Researcher: The target is eukaryotic translation initiation factor 5A from land plants, with this sequence: MSDEEHHFEHKAESGASKTYPQQAGTIRKNSYIVIKGRPCKVVEVSTSKTGKHGHAKCHFVGIDIFTGKKLEDIVPSSHNCDVPEVVRTDYQLIDISEDGFVSLLTESGETKDDLRLPTDEPLHTQIKDGFAEGKDLIMTVMSAMGEEQICAVKDIGPK

The starting design is an 87-residue minibinder: SLRMMILQIMEYLLRKRAQRTDSEVKSVILYLANLVMRDNGISTDIPKSKHAEIVDRTLAELKARPGLKDPREFYDIMLKIIREVLQ

Co-folded model of the target and the binder:
């Protein structure tokens, strides 16, 4: 069951939730774009001209930054696309629960407890084994459009 | 600073321990023990049996003190255990 009817519509501003309009013709490879409601990193951009008056269209190929799935879209060059704000934040790993949730320490001394270990097997194993060995680990959390995921780990150990 | 980070993790553990298994608490205690040793210039290159003793004694102290909420008191308890075990 979700929250009350109006809750799901009023609270969408935790983390990086914003998108910004940008003309399709100005969006470049390696920047970000929303495709089919998903934040994507642009891996290919091509422009084609159709019709006798040269109505340019941009063909974007993007990779969903959370799922890794390829998505494509074609938009007129003069139209606006949505561009997601993408933020990466580093946190100290301080605990892993047996059910796979991590606890992260912020620079302000507060804890962030709402993320699970990533499902990417090399990364999952690196985090879990490193913590069990007592290593000092920094988690990088990627945030966009109200979604968050641990995307990297760094061992900053003593010495 | 390392001391502040240790105290923050200790505050976290004192607050969450009732919702954690002994195994989960021991993992955090092991991490904390290594940090406390670093903070005091004590080598963490010690026999695994000594690590285990520090962890087990720390867990026992936490269980004996369900009302412990002060991370500075926890820090002092752990440091005392570390020094006693490594004597």

Where do they meet?

Modeller: The site centres on target strand residues Gln92 to Ser97, Ser103 and Leu105, with loop residue Glu98 and the helix and loop from Phe131 to Asp136. Binder helices 1 and 2 and their connecting loop cover it. Every residue numbered 92 or higher belongs to the target, and lower numbers here are the binder's. All the structures and effects on binding come from computation, and none from measurement.

Researcher: What does Q8I+Y12F+R20N do?

Modeller: Binder Gln8 touches Leu105 and Gly109. Tyr12 lies against Ile94, Asp95, Ser103 and Thr111, hydrogen bonding to Asp95 and Ser103, while Arg20 forms a salt bridge with Asp95. The candidate ranks worse, so the starting design remains the template, meaning the best design so far. No reliable bound arrangement emerges. Losing the tyrosine hydroxyl and the arginine charge may deprive Asp95 of partners, but the substitutions cannot be judged separately.

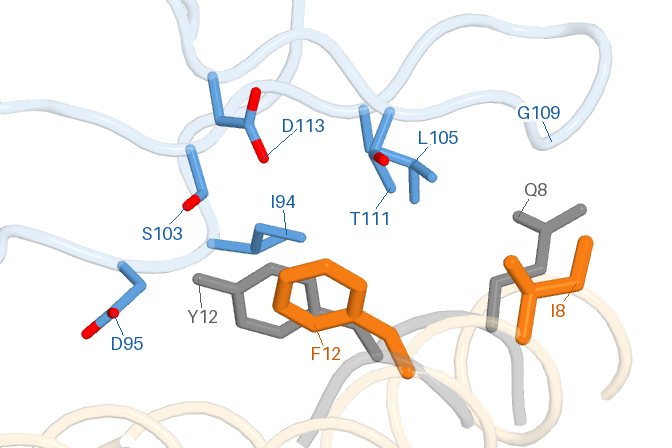
Y12F and Q8I near target Ile94, Asp95, Ser103 and Leu105, with old side chains gray, new ones orange and target residues blue. The close-ups each come from a single predicted structure, whose polar contacts are dashed; a bond that most other predictions lack is treated as absent in the text.

Researcher: And S27L, in helix 2?

Modeller: Ser27 has no steady contact with the target. With leucine, predicted binding is stronger, and this candidate becomes the template. Leu27 rests against Phe131 and Ala132 on the target helix, so the gain probably comes from covering a nonpolar patch that the small, polar serine leaves unused.

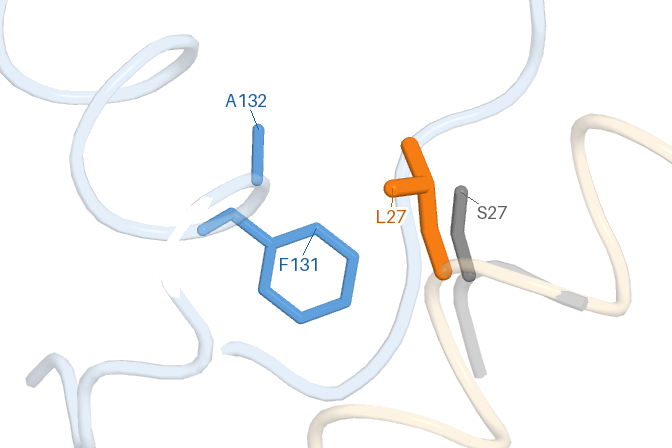
S27L beside target Phe131 and Ala132.

Researcher: What about Y31L, one turn along?

Modeller: Tyr31 hydrogen bonds to Gln92 and Asp136 and contacts Ile94, Phe131, Lys135 and Asp136. The candidate ranks far better, and Y31L joins S27L in the template. Leu31 keeps only the Ile94 contact, while binder Gln8 regains its starting contact with Leu105. The contacts alone do not explain so large a gain. Perhaps the smaller leucine lets the helices settle more comfortably, or avoids the cost of burying a hydroxyl.

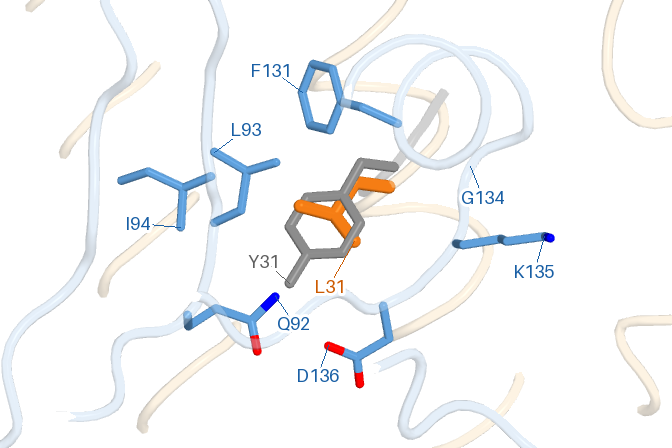
Y31L among target Gln92, Ile94, Phe131, Lys135 and Asp136.

Researcher: How does T21S fare?

Modeller: Thr21, in the binder loop, leans on Glu98 and hydrogen bonds to it. Predicted binding is essentially unchanged, and the template stays. Serine keeps the hydrogen bond without the packing, which suggests that threonine's methyl group contributes little.

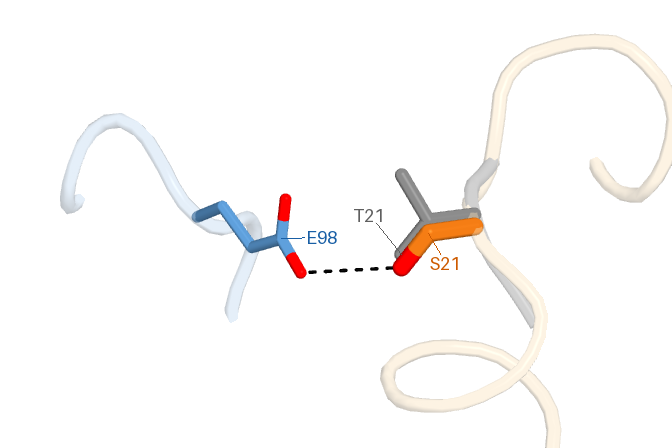
T21S next to target Glu98.

Researcher: What happens with Y12R+N34D+R38K?

Modeller: Tyr12 has its hydrogen bonds and packing around Asp95 and Ser103. Asn34 hydrogen bonds to the Gly134 backbone, and Arg38 pairs with Asp136 and touches Pro158. Predicted binding is far weaker, so none is kept. The binder cannot be placed with confidence, leaving its new contacts unknown. Loss of the aromatic ring, an added negative charge near Asp136 and a shorter basic side chain could each contribute.

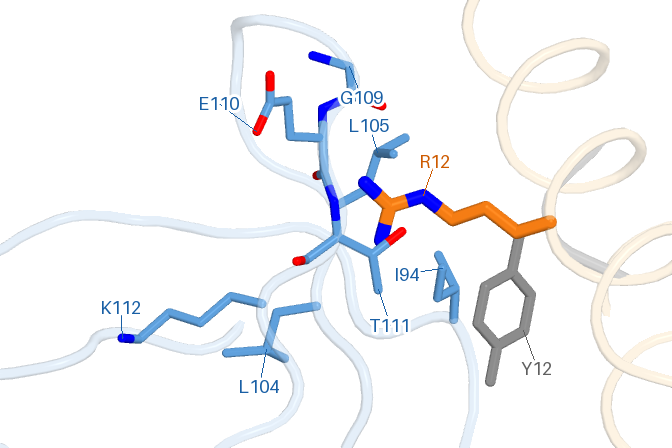
Y12R, with the variant laid onto the earlier design's pose, near target Ile94, Leu105 and Thr111.

Researcher: And E24R?

Modeller: Binder Glu24 lies against Ser97 and Glu98 and hydrogen bonds to the Glu98 backbone, with the two negative side chains close together. The candidate ranks far worse and is dropped. Arg24 still touches Glu98, but bonds to the Ile96 backbone instead and loses Ser97. A carboxylate can accept a backbone hydrogen bond, whereas arginine's side chain donates, so the original bond may matter more than relief of the charge repulsion.

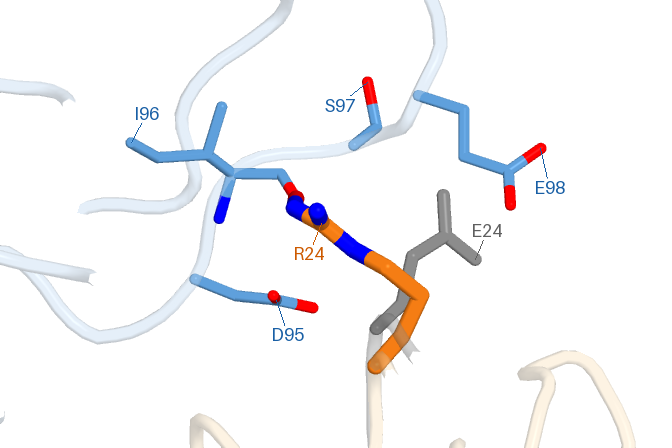
E24R alongside target Ile96, Ser97 and Glu98.

Researcher: What comes of M5I+I9Y+T21D?

Modeller: Met5 contacts Gln92, Ile9 sits against Ile94, and Thr21 bonds to Glu98. This combination ranks far worse, leaving the template as it is. Its placement on the target is too uncertain to give contacts. Tyrosine might crowd Ile94, aspartate might repel Glu98, and isoleucine lacks methionine's reach, but no single cause is isolated.

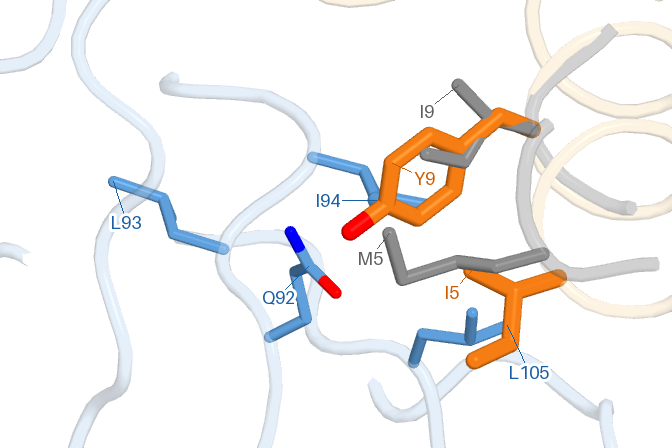
I9Y and M5I near target Gln92, Ile94 and Leu105.

Researcher: How about L35F+A60E+R72E?

Modeller: Leu35 touches Asp136, while Ala60 and Arg72, in helices 3 and 4, make no lasting target contact. Predicted binding is stronger, and all three substitutions enter the template. Phe35 reaches Gln92 as well as Asp136, and neither glutamate engages the target. The broader ring is a plausible source of the gain, although the changes in binder charge could also matter.

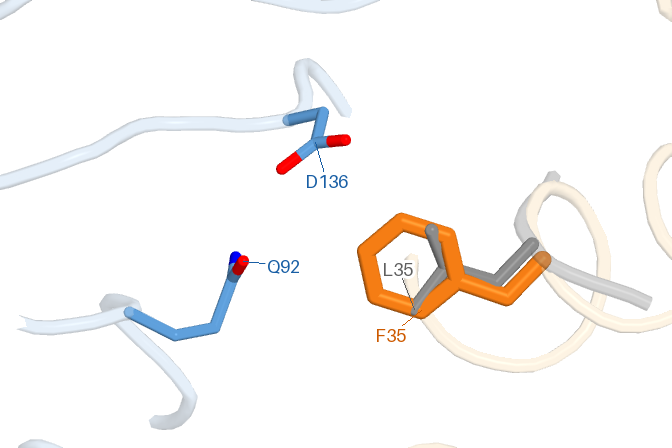
L35F with target Gln92 and Asp136.

Researcher: What does R15Y change?

Modeller: Arg15, in helix 1, only grazes Thr111. The ranking is about level, so arginine stays. Tyr15 finds no steady partner, suggesting that this position is too peripheral for a ring to help.

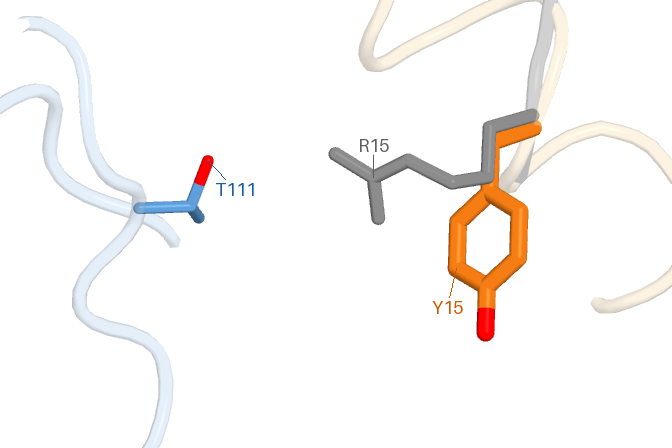
R15Y near target Thr111.

Researcher: And S23R?

Modeller: Ser23 makes marginal contact with Glu98. Predicted binding hardly moves, and the substitution is not kept. Arg23 does form a salt bridge with Glu98. Such pairs on a surface often gain little, because both charges give up water and a flexible side chain loses freedom, and that may apply here.

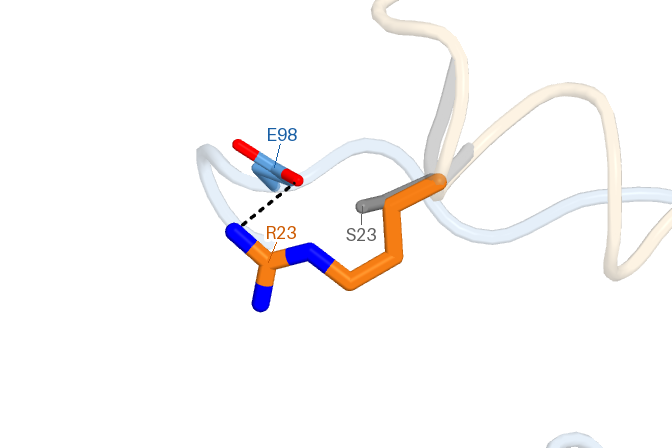
S23R beside target Glu98.

Researcher: What about F35R?

Modeller: Phe35 lies across Gln92 and Asp136. With arginine, predicted binding is far weaker, so phenylalanine remains. Arg35 hydrogen bonds to Gln92 and forms a salt bridge with Asp136, and binder Leu31 gains contact with Phe131. These apparently fail to replace the ring's packing. Binder Arg38 already pairs with Asp136 in the template, so another positive charge may also be redundant.

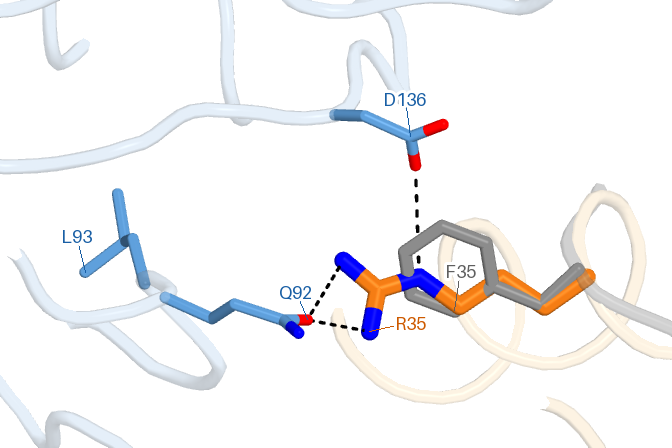
F35R near target Gln92, Leu93 and Asp136.

Researcher: How does V28A do?

Modeller: Val28, in helix 2, sits against Asp95. The candidate ranks worse and is set aside. Ala28 loses that contact and just brushes Ile94, probably leaving a gap that valine's branched side chain fills.

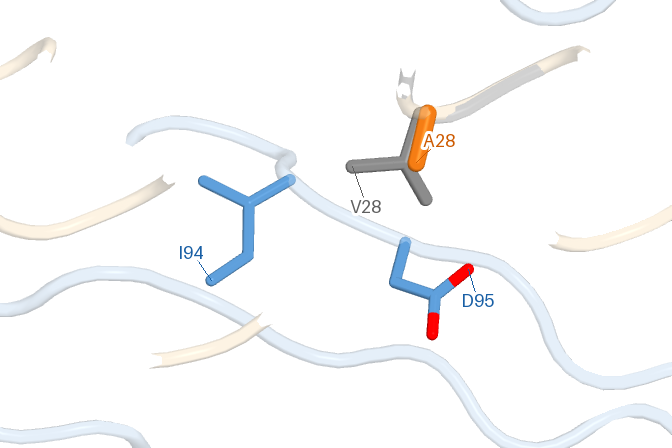
V28A by target Ile94 and Asp95.

Researcher: And Q8W?

Modeller: Gln8 contacts Leu105. There is no appreciable change in predicted binding, and the template keeps glutamine. Trp8 spreads over Leu105, Ser108 and Gly109, but covering more of this surface seems to offer no net benefit.

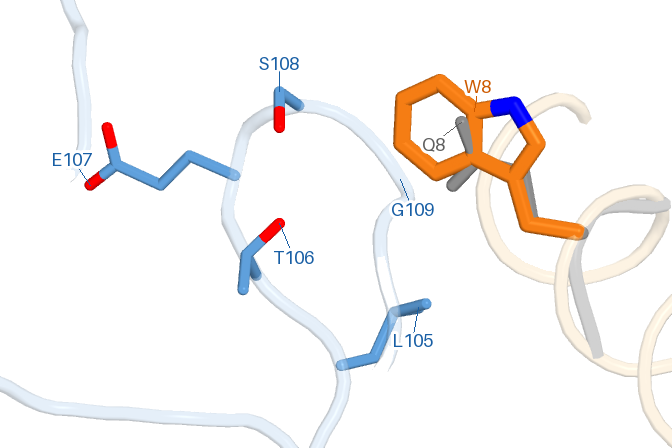
Q8W with target Leu105, Ser108 and Gly109.

Researcher: What happens with E24K?

Modeller: Glu24 still has its Ser97 and Glu98 contacts and its bond to the Glu98 backbone. Predicted binding is weaker, so glutamate stays. Lys24 retains only packing against Glu98. Both lysine and arginine lose the original backbone bond and the Ser97 contact, which supports the inference that these outweigh simple charge matching.

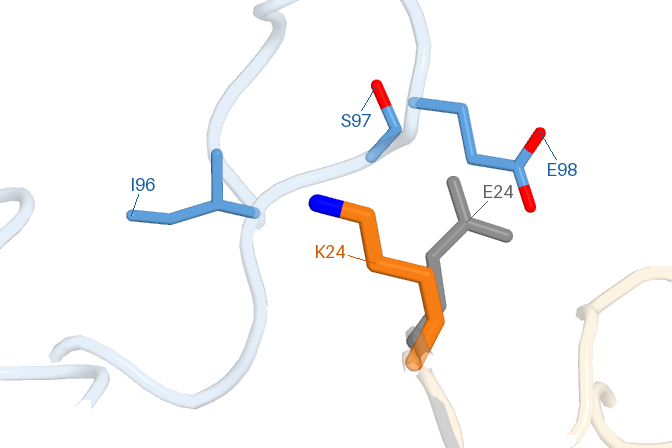
E24K alongside target Ile96, Ser97 and Glu98.

Researcher: What about T21K?

Modeller: Thr21 touches and hydrogen bonds to Glu98. The candidate ranks about the same and is not adopted. Lys21 lies along Glu98 and forms a salt bridge with it, while binder Ser23 gains a hydrogen bond to the same residue. This looks like an even exchange of polar interactions.

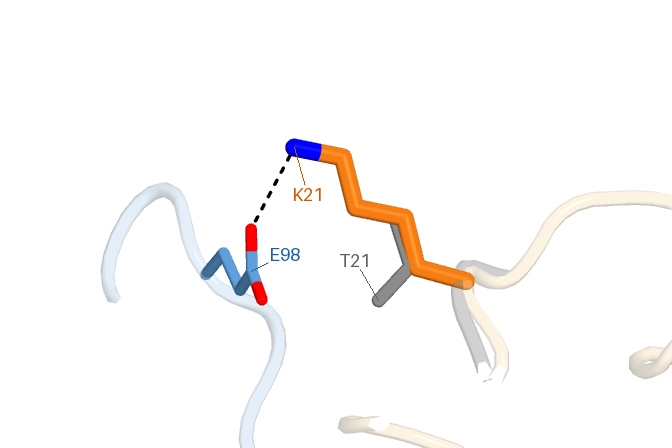
T21K next to target Glu98.

Researcher: And T21S on the current template?

Modeller: Thr21 starts with the same packing and hydrogen bond at Glu98. Again predicted binding holds steady, and threonine stays. Ser21 preserves the hydrogen bond. Threonine, serine and lysine all engage Glu98, which may be why they are roughly interchangeable.

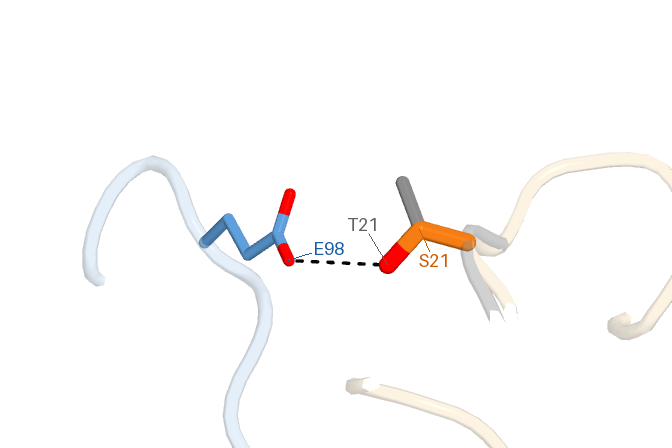
T21S with target Glu98.

Researcher: How does M5Q+Q8L+R15S fare?

Modeller: Met5 now rests on Gln92 and Leu105, Gln8 touches Leu105, and Arg15 skims Thr111. The candidate ranks worse, and the template is unchanged. Gln5 makes only faint contact with Gln92 and Leu105, Leu8 covers Leu105 and Gly109, and Ser15 has no steady partner. Since positions 8 and 15 tolerate other substitutions, lost methionine packing is a reasonable suspect, though it is not tested alone.

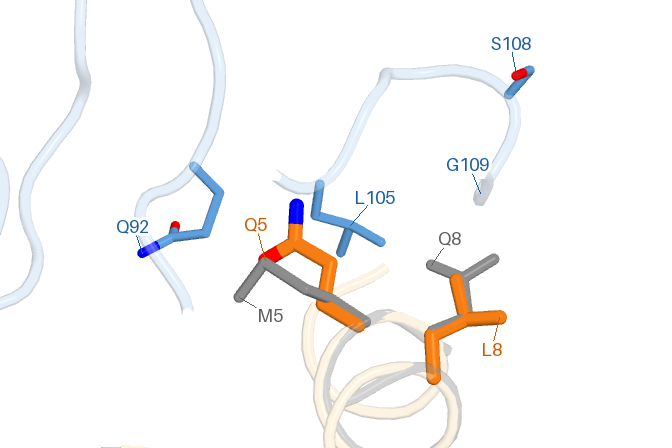
Q8L and M5Q near target Gln92, Leu105 and Gly109.

Researcher: Which design is best overall?

Modeller: The template carrying S27L+Y31L+L35F+A60E+R72E ranks far better than the start, and its predicted interface is confident. Its sequence is: SLRMMILQIMEYLLRKRAQRTDSEVKLVILLLANFVMRDNGISTDIPKSKHAEIVDRTLEELKARPGLKDPEEFYDIMLKIIREVLQ

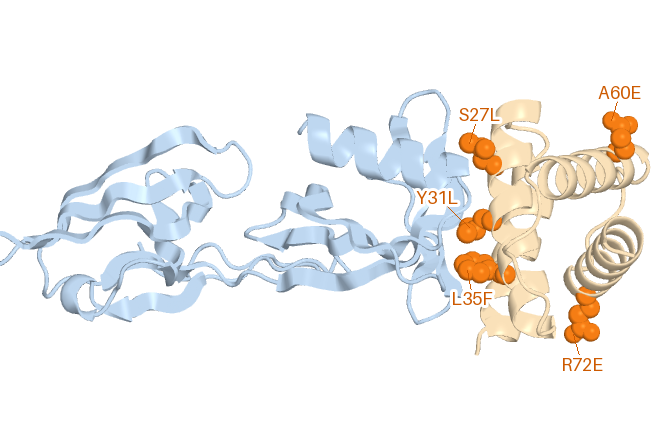
The whole final complex, with the target pale blue, the binder pale orange and side chains that differ from the start as orange spheres.

Researcher: What does this target want from a binder?

Modeller: The predictions favor well-fitted nonpolar side chains along binder helix 2: leucine at 27 against Phe131 and Ala132, valine at 28 against Asp95, leucine at 31 against Ile94, and phenylalanine at 35 across Gln92 and Asp136. Leu30 also lies against Glu133 and Gly134. On helix 1, the best design keeps Met5, Ile9 and Tyr12 over the target strands.

Around that packing, they favor glutamate at 24, bonded to the Glu98 backbone. The best design also retains Tyr12's hydrogen bonds, Arg20 paired with Asp95, Asn34 bonded to the Gly134 backbone and Arg38 paired with Asp136, although evidence for these, as for Met5 and Ile9, comes only from combined substitutions. Positions 8, 15, 21 and 23 accept the single substitutions tried, with no clear gain.

The predictions argue against a positive side chain at 24, arginine at 35, a return to tyrosine at 31 and shrinking 28 to alanine. Although the site has several acidic residues, extra salt bridges bring no predicted improvement, and close nonpolar fit appears to count for more.